Biochemist: A tryptophan sits just ahead of the Cys-Pro-Pro-Cys motif in our target, a eukaryotic protein-disulfide reductase, and a 65-residue minibinder is modelled against it.

The target is: MSIVDLLGTSLKSKAGDVETATALKGKAVVALYFSAHWCPPCRGFTPVLADKYKALVGDGKAFEVVFVSSDKDEASFDEYYAEQPWLALPFGSRDVKAALSKKYKVSGIPSLVLLDGDGAIITKDGRSAVMEGDFPSWASENIDRESS

The starting binder is: EPISEEEMRRAMRRLFPKFMREYMEIARGFDDPEEVEMNFGSEEHLMEMFMYYVMEKLREERAAQ

The predicted pose of the binder on its target:
């Protein structure tokens, strides 16, 4: 199952809608970020993830994040996504969100699921890796080689 | 300045009713039973949410003086 099969053909970006295949082409790690603005630990984690993301992308790492929202309506989704520098699953993709949650057995938010560029699981415990600063050890070898 | 255990206990007692009202209102906004179970069905998750809520409120209160 390709990463486009998992996420659908279109994603949201800070610059508007983008084709999933184009946006994720060449990424060594794609992080699915299950989150919602109503969730206090999510509000605490998002800035931490944003700092790591900006550092990795600024350092040329092939890393992307896709926000998968559990916000209750699109207005709440839009407000929360305004705080995030990465991509998002369109709010209307509720069936895709449900399928992802089931596939990866997401239980509780925030959750961060790390996938490689083919959509295979690297880890379902990406939140812990980011909080502990252990990113290089779970990042693909491609990310580490590109940053060196 | 670190938050003392006494300050934390008082904040938790003070904020718990407010948190529970907000939490239950959010949970009632979801129609899908699987989503409700995923987001709201765990005591562990509820306790984590409450802990972060309290810390967030205390940080805001200290910042406001």
């Amino acid at each position: 199952m390709s990463i486009v099969d998992l996420l659908g053909t279109s994603l949201k970006s800070k610059a508007g809608d983008v084709e999933t295949a184009t946006a994720l082409k060449g990424k060594a790690v794609v992080a699915l970020y299950f989150s919602a603005h109503w969730c206090p630990p999510c509000r605490g984690f998002t800035p931490v993830l944003a700092d790591k993301y900006k550092a990795l992308v600024g350092d040329g790492k092939a890393f992307e994040v896709v926000f998968v929202s559990s916000d209750k309506d699109e207005a709440s989704f839009d407000e929360y996504y305004a705080e995030q520098p990465w991509l998002a699953l369109p709010f209307g993709s509720r069936d895709v969100k449900a399928a992802l949650s089931k596939k990866y057995k997401v239980s509780g938010i925030p959750s961060l699921v790390l996938l490689d560029g083919d959509g295979a699981i690297i880890t379902k415990d990406g939140r812990s890796a980011v909080m502990e600063g252990d990113f290089p050890s779970w990042a693909s070898e491609n990310i580490d080689r590109e940053s060196s | 300045e670190p938050i003392s255990e006494e300050e934390m206990r008082r904040a938790m007692r003070r904020l718990f009713p407010k948190f529970m009202r907000e939490y239950m209102e959010i949970a009632r906004g979801f129609d899908d039973p699987e989503e409700v179970e995923m987001n709201f069905g765990s005591e562990e998750h509820l306790m984590e949410m409450f802990m972060y809520y309290v810390m967030e409120k205390l940080r805001e209160e200290r910042a406001a003086q």

How do they meet?

Structural biologist: The binder gathers hydrophobic side chains around that tryptophan, the target's Trp38, and nearby Pro40 and Pro41. Its glutamates pair with the target's Arg43, Lys97 and Arg127. All structures and binding outcomes here are computer predictions, not measurements. Each step changes the binder and is compared with the running best.

Biochemist: What does N39Y+Y52L do, in the second and third helices?

Structural biologist: It is computed to be strongly unfavorable. The binder's Asn39 lay against target Trp38, and its Tyr52 covered both prolines. No reliable pose remains, so neither substitution can be blamed individually.

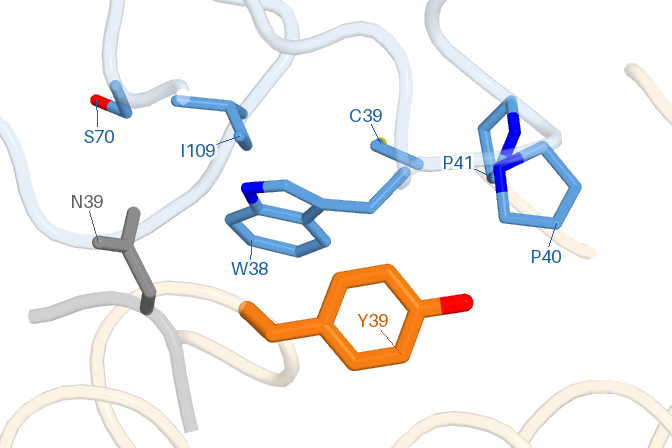
N39Y near target Trp38 and Ser70, with the old side chain gray, the new orange and target residues blue. The close-ups each come from a single predicted structure, whose polar contacts are dashed; the text goes by what most predictions agree on, which may be fewer bonds.

Biochemist: And H45N, in the third helix?

Structural biologist: The prediction is essentially unchanged. Histidine rests on the target's Gly108 and Ile109, while the smaller asparagine only grazes them, suggesting that this packing contributes little. His45 stays.

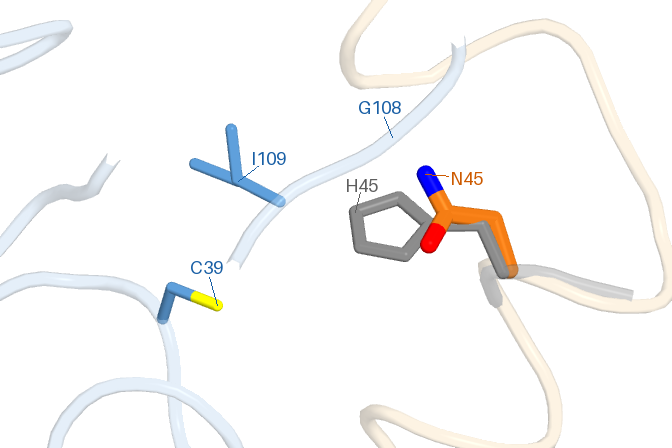
H45N beside target Gly108 and Ile109.

Biochemist: What about E35M+E48I, in the second and third helices?

Structural biologist: That is computed to be very unfavorable, with no dependable pose. The glutamates formed salt bridges with target Lys97 and Arg127, respectively. Hydrophobic replacements cannot pair with those charges, a plausible cause, though the substitutions aren't separated.

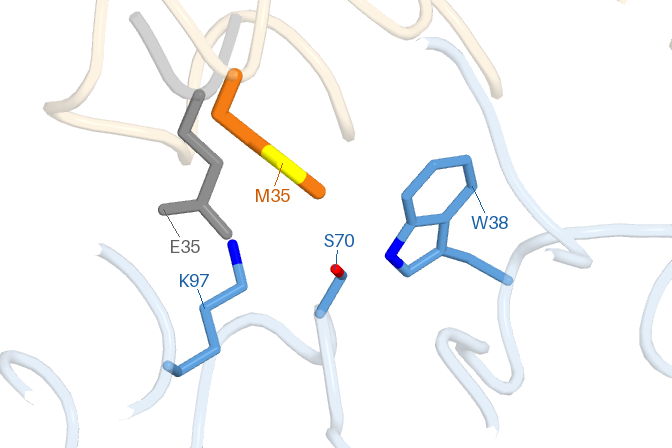
E35M near target Lys97.

Biochemist: How does E56Y fare, in the third helix?

Structural biologist: It is computed to be unfavorable. Tyrosine lies against the target's Pro40, Arg43 and Gly44, but gives up the salt bridge to Arg43. The binder shifts and loses its Lys97 bridge too. Packing apparently cannot replace the charge.

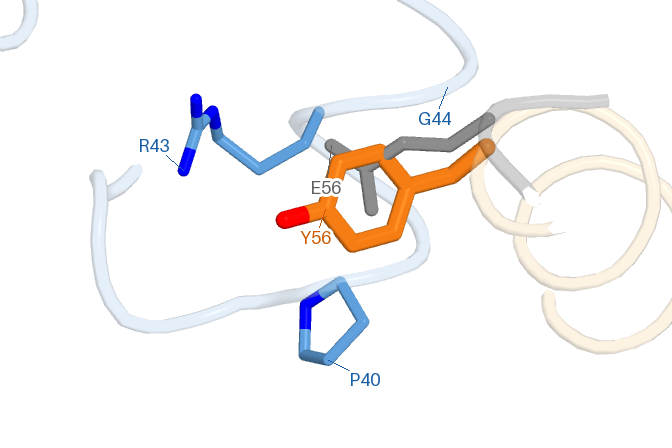
E56Y with target Pro40, Arg43 and Gly44.

Biochemist: And M38Q, in the second helix?

Structural biologist: This is computed to be favorable, and joins the running best. The side chain moves from target Val106 to Ser101, while the backbone hydrogen bond to Gly108 persists. An amide may suit those partly polar surroundings better.

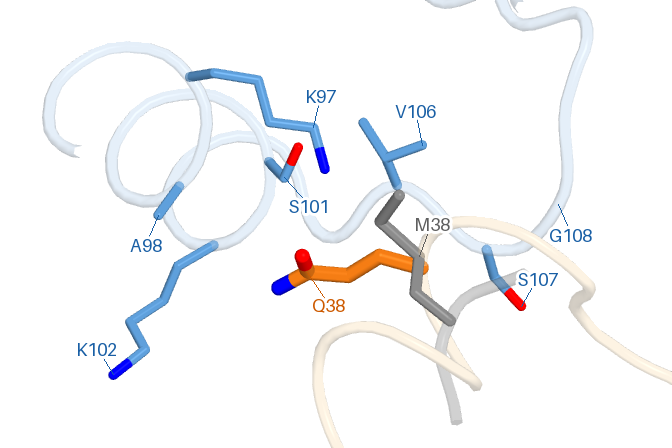
M38Q among target Ser101, Val106 and Gly108.

Biochemist: What happens with I26E, in the first helix?

Structural biologist: It is computed to be strongly unfavorable. Glutamate still touches target Trp38 and adds a salt bridge to Lys72, but the binder's Met49 loses contact with the tryptophan. A charge probably disturbs this hydrophobic cluster.

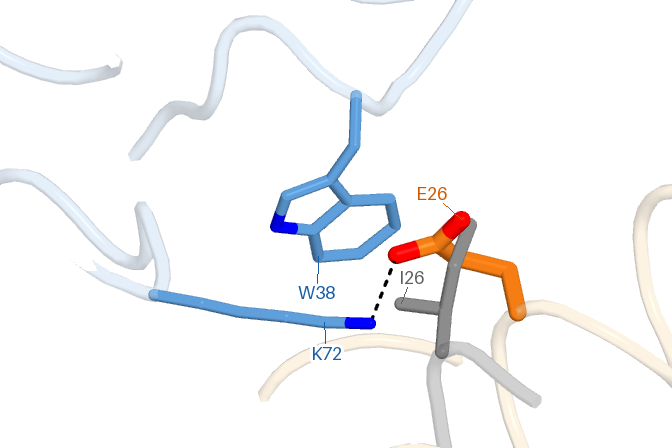
I26E with target Trp38 and Lys72.

Biochemist: And F30Q, in the loop after that helix?

Structural biologist: That one is computed to be unfavorable. Phenylalanine leans on target Trp38, whereas glutamine only brushes it and Ser70. New contacts elsewhere apparently don't make up for the ring.

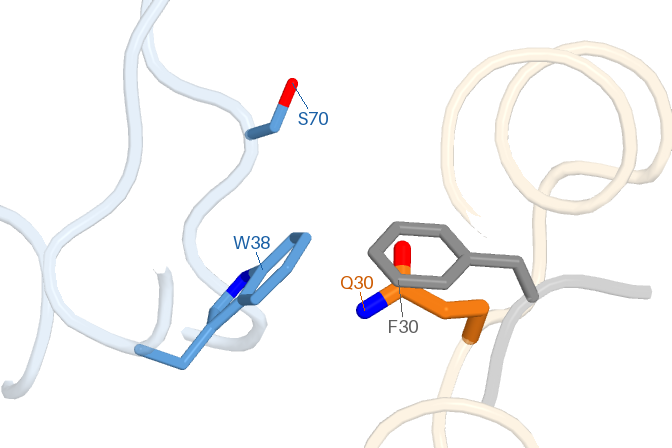
F30Q near target Trp38 and Ser70.

Biochemist: What does N39I do, in the second helix?

Structural biologist: It is computed to be neutral, so Asn39 stays. Isoleucine keeps the contact with target Trp38 and the backbone bond to Ile109, exchanging a hydrogen bond to Ser70 for more packing. The trade seems even.

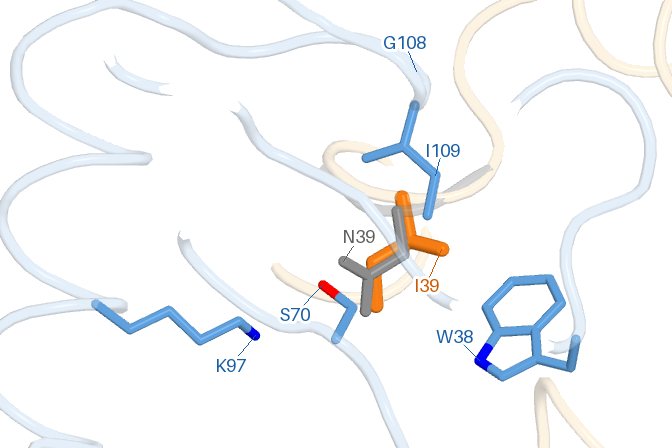
N39I among target Trp38, Ser70 and Ile109.

Biochemist: Suppose we take F30D+E56D?

Structural biologist: The pair is computed to be unfavorable. The binder's Asp30 swaps packing on target Trp38 for a salt bridge to Lys72, while Asp56 still reaches Arg43. Given F30Q, I suspect the missing ring, but the shorter acid may contribute.

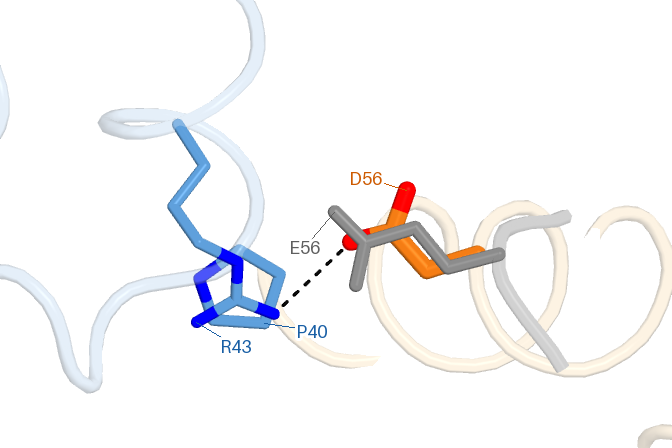
E56D with target Pro40 and Arg43.

Biochemist: And Q38H?

Structural biologist: There is no appreciable predicted change, so glutamine remains. Histidine adds packing against the target's Phe34, Lys97 and Val106, and hydrogen bonds to Ser70 and Ser101. These contacts don't explain the flat result.

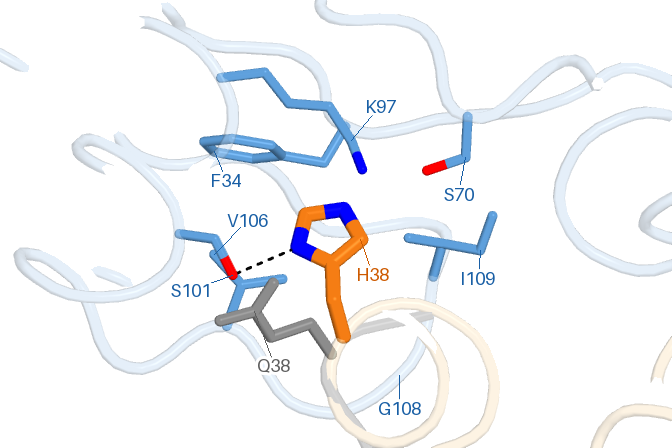
Q38H among target Phe34, Ser70 and Ser101.

Biochemist: What about N39I+G41T, reaching into the next loop?

Structural biologist: Together they are computed to be unfavorable. The binder's Ile39 now touches only target Trp38, and its Thr41 loses glycine's slight contact with Ser107 and Gly108. Since N39I alone is neutral, threonine is implicated, perhaps because this turn needs glycine's flexibility.

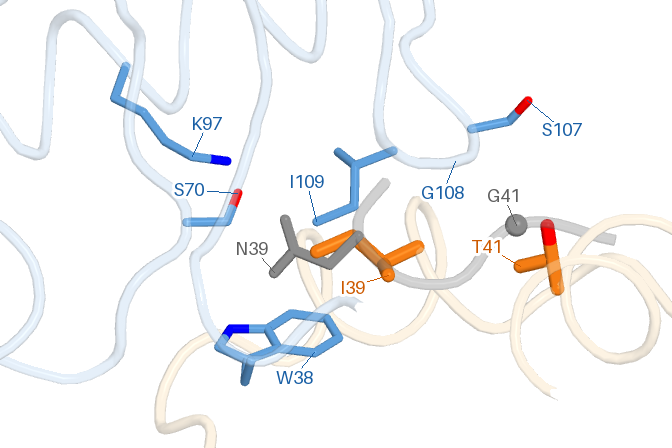
N39I+G41T near target Trp38, Ser107 and Gly108.

Biochemist: How does F30A compare?

Structural biologist: It is computed to be severely unfavorable, leaving no trustworthy pose. A methyl group presumably cannot replace the ring, whether against target Trp38 or in supporting the binder's own loop.

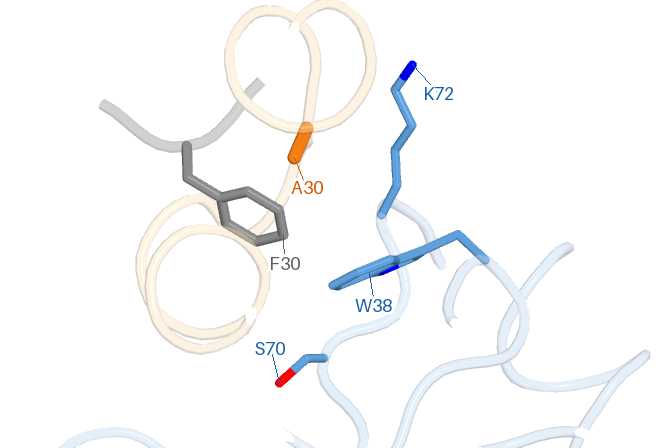
F30A with target Trp38, Ser70 and Lys72.

Biochemist: And E56Q?

Structural biologist: This is computed to be unfavorable. Glutamine loses the salt bridge to target Arg43 and merely skims Pro40 and Gly44; the Lys97 bridge also goes. With size nearly unchanged, charge is the likely reason.

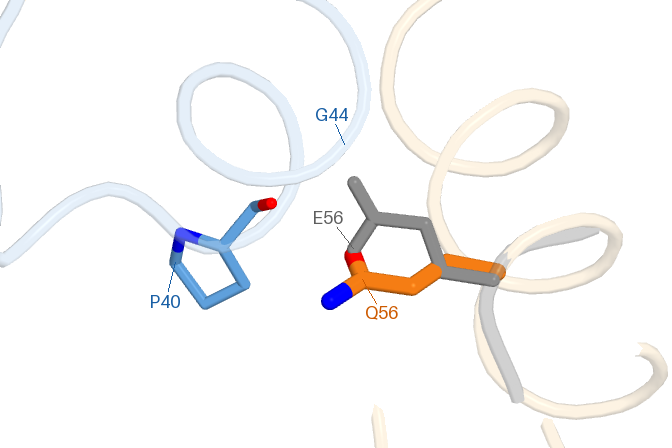
E56Q near target Pro40 and Gly44.

Biochemist: What comes of F40Y+E56P, in the second and third helices?

Structural biologist: The combination is computed to be highly unfavorable, without a credible pose. The binder's Phe40 sat against target Trp38, where a hydroxyl may fit poorly. Proline removes the charge facing Arg43 and can break a helix. Either could be responsible.

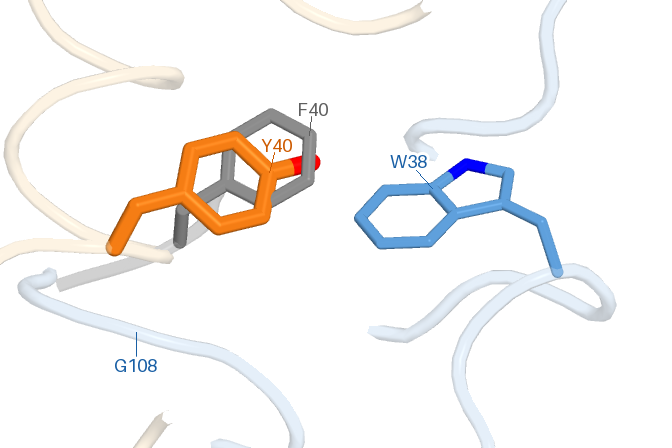
F40Y with target Trp38 and Gly108.

Biochemist: And K18Q, in the first helix?

Structural biologist: It is computed to be favorable, and is carried forward. Neither side chain holds a contact with the target, so the effect looks indirect. The binder's Tyr23 now settles against target Trp38 and Pro40, and hydrogen bonds to the tryptophan's backbone.

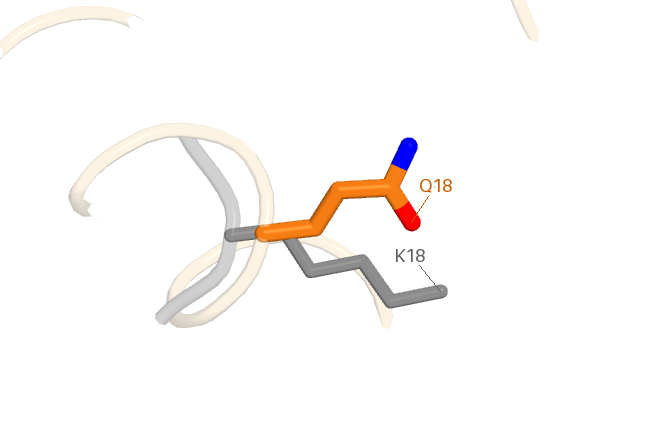
K18Q, with no target residue close enough to draw.

Biochemist: What does Y52W do?

Structural biologist: It is computed to be neutral, and tyrosine stays. Tryptophan covers the same target prolines and reaches Gly44, while the binder's Phe30 leaves target Trp38. Either aromatic seems adequate over the prolines.

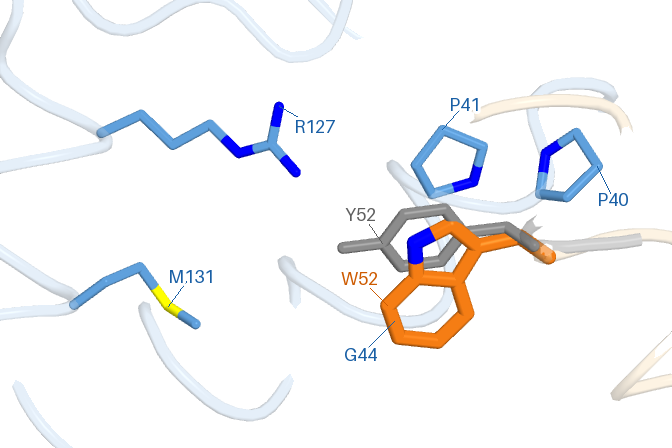
Y52W over target Pro40, Pro41 and Gly44.

Biochemist: And Y23M+H45N?

Structural biologist: The pair is computed to be favorable, and both enter the running best. The binder's Met23 keeps only tyrosine's packing on target Trp38, and Phe30 loses that contact. Asn45 hydrogen bonds to the backbone of target Ile109, while binder Glu37 gains bonds to Ser107 and Gly108. Those bonds may explain the gain, but H45N was neutral in the starting design and Y23M never appears alone, so credit is unresolved.

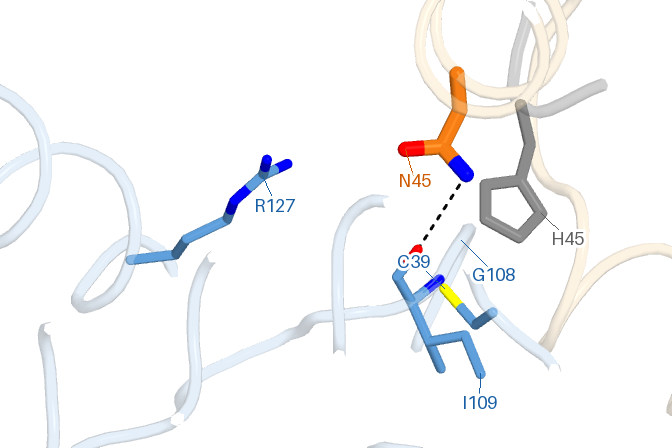
H45N beside target Gly108 and Ile109.

Biochemist: What about R13K, in the first helix?

Structural biologist: The prediction hardly moves, so arginine stays. Both side chains are positive, and neither makes a lasting target contact.

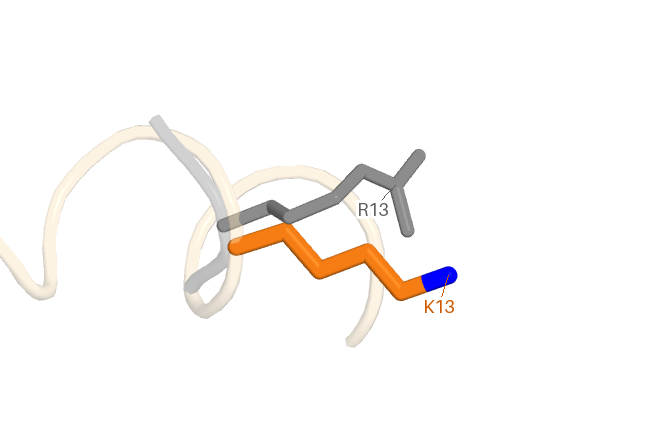
R13K, with no target residue near enough to show.

Biochemist: Which design comes out best overall?

Structural biologist: The one carrying K18Q+Y23M+M38Q+H45N. It is predicted to bind far better than the start, with a confidently modelled interface.

Its sequence is: EPISEEEMRRAMRRLFPQFMREMMEIARGFDDPEEVEQNFGSEENLMEMFMYYVMEKLREERAAQ

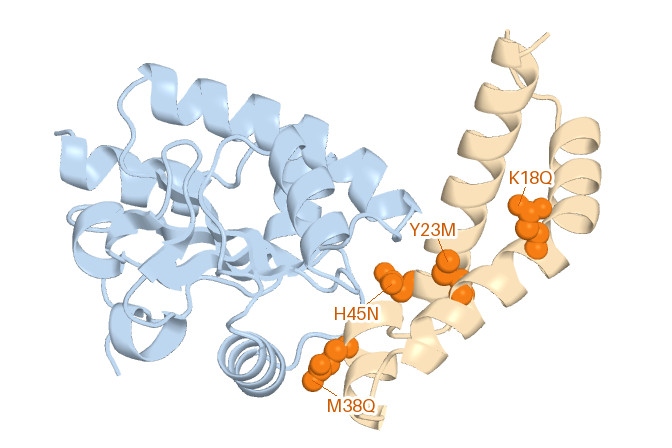
The final complex, with the target pale blue, the binder pale orange and substituted side chains as orange spheres.

Biochemist: So what does this target want from a binder?

Structural biologist: The predictions favor hydrophobic cover for the target's Trp38, from binder Met23, Ile26, Phe40 and Met49, with aromatics at binder positions 52 and 53 against the prolines. They also favor keeping Phe30, although its contact with the tryptophan comes and goes.

Along the target's Ser107 to Ile109 loop, they favor hydrogen bonds from binder Glu37, Gln38, Asn39 and Asn45, largely to its backbone, with Gly41 retained. Binder glutamates 35, 48 and 56 should face target Lys97, Arg127 and Arg43, the evidence being clearest for Glu56. Avoid removing those charges, shrinking Phe30 or putting an acid into the cluster around the tryptophan, even when it offers a new salt bridge.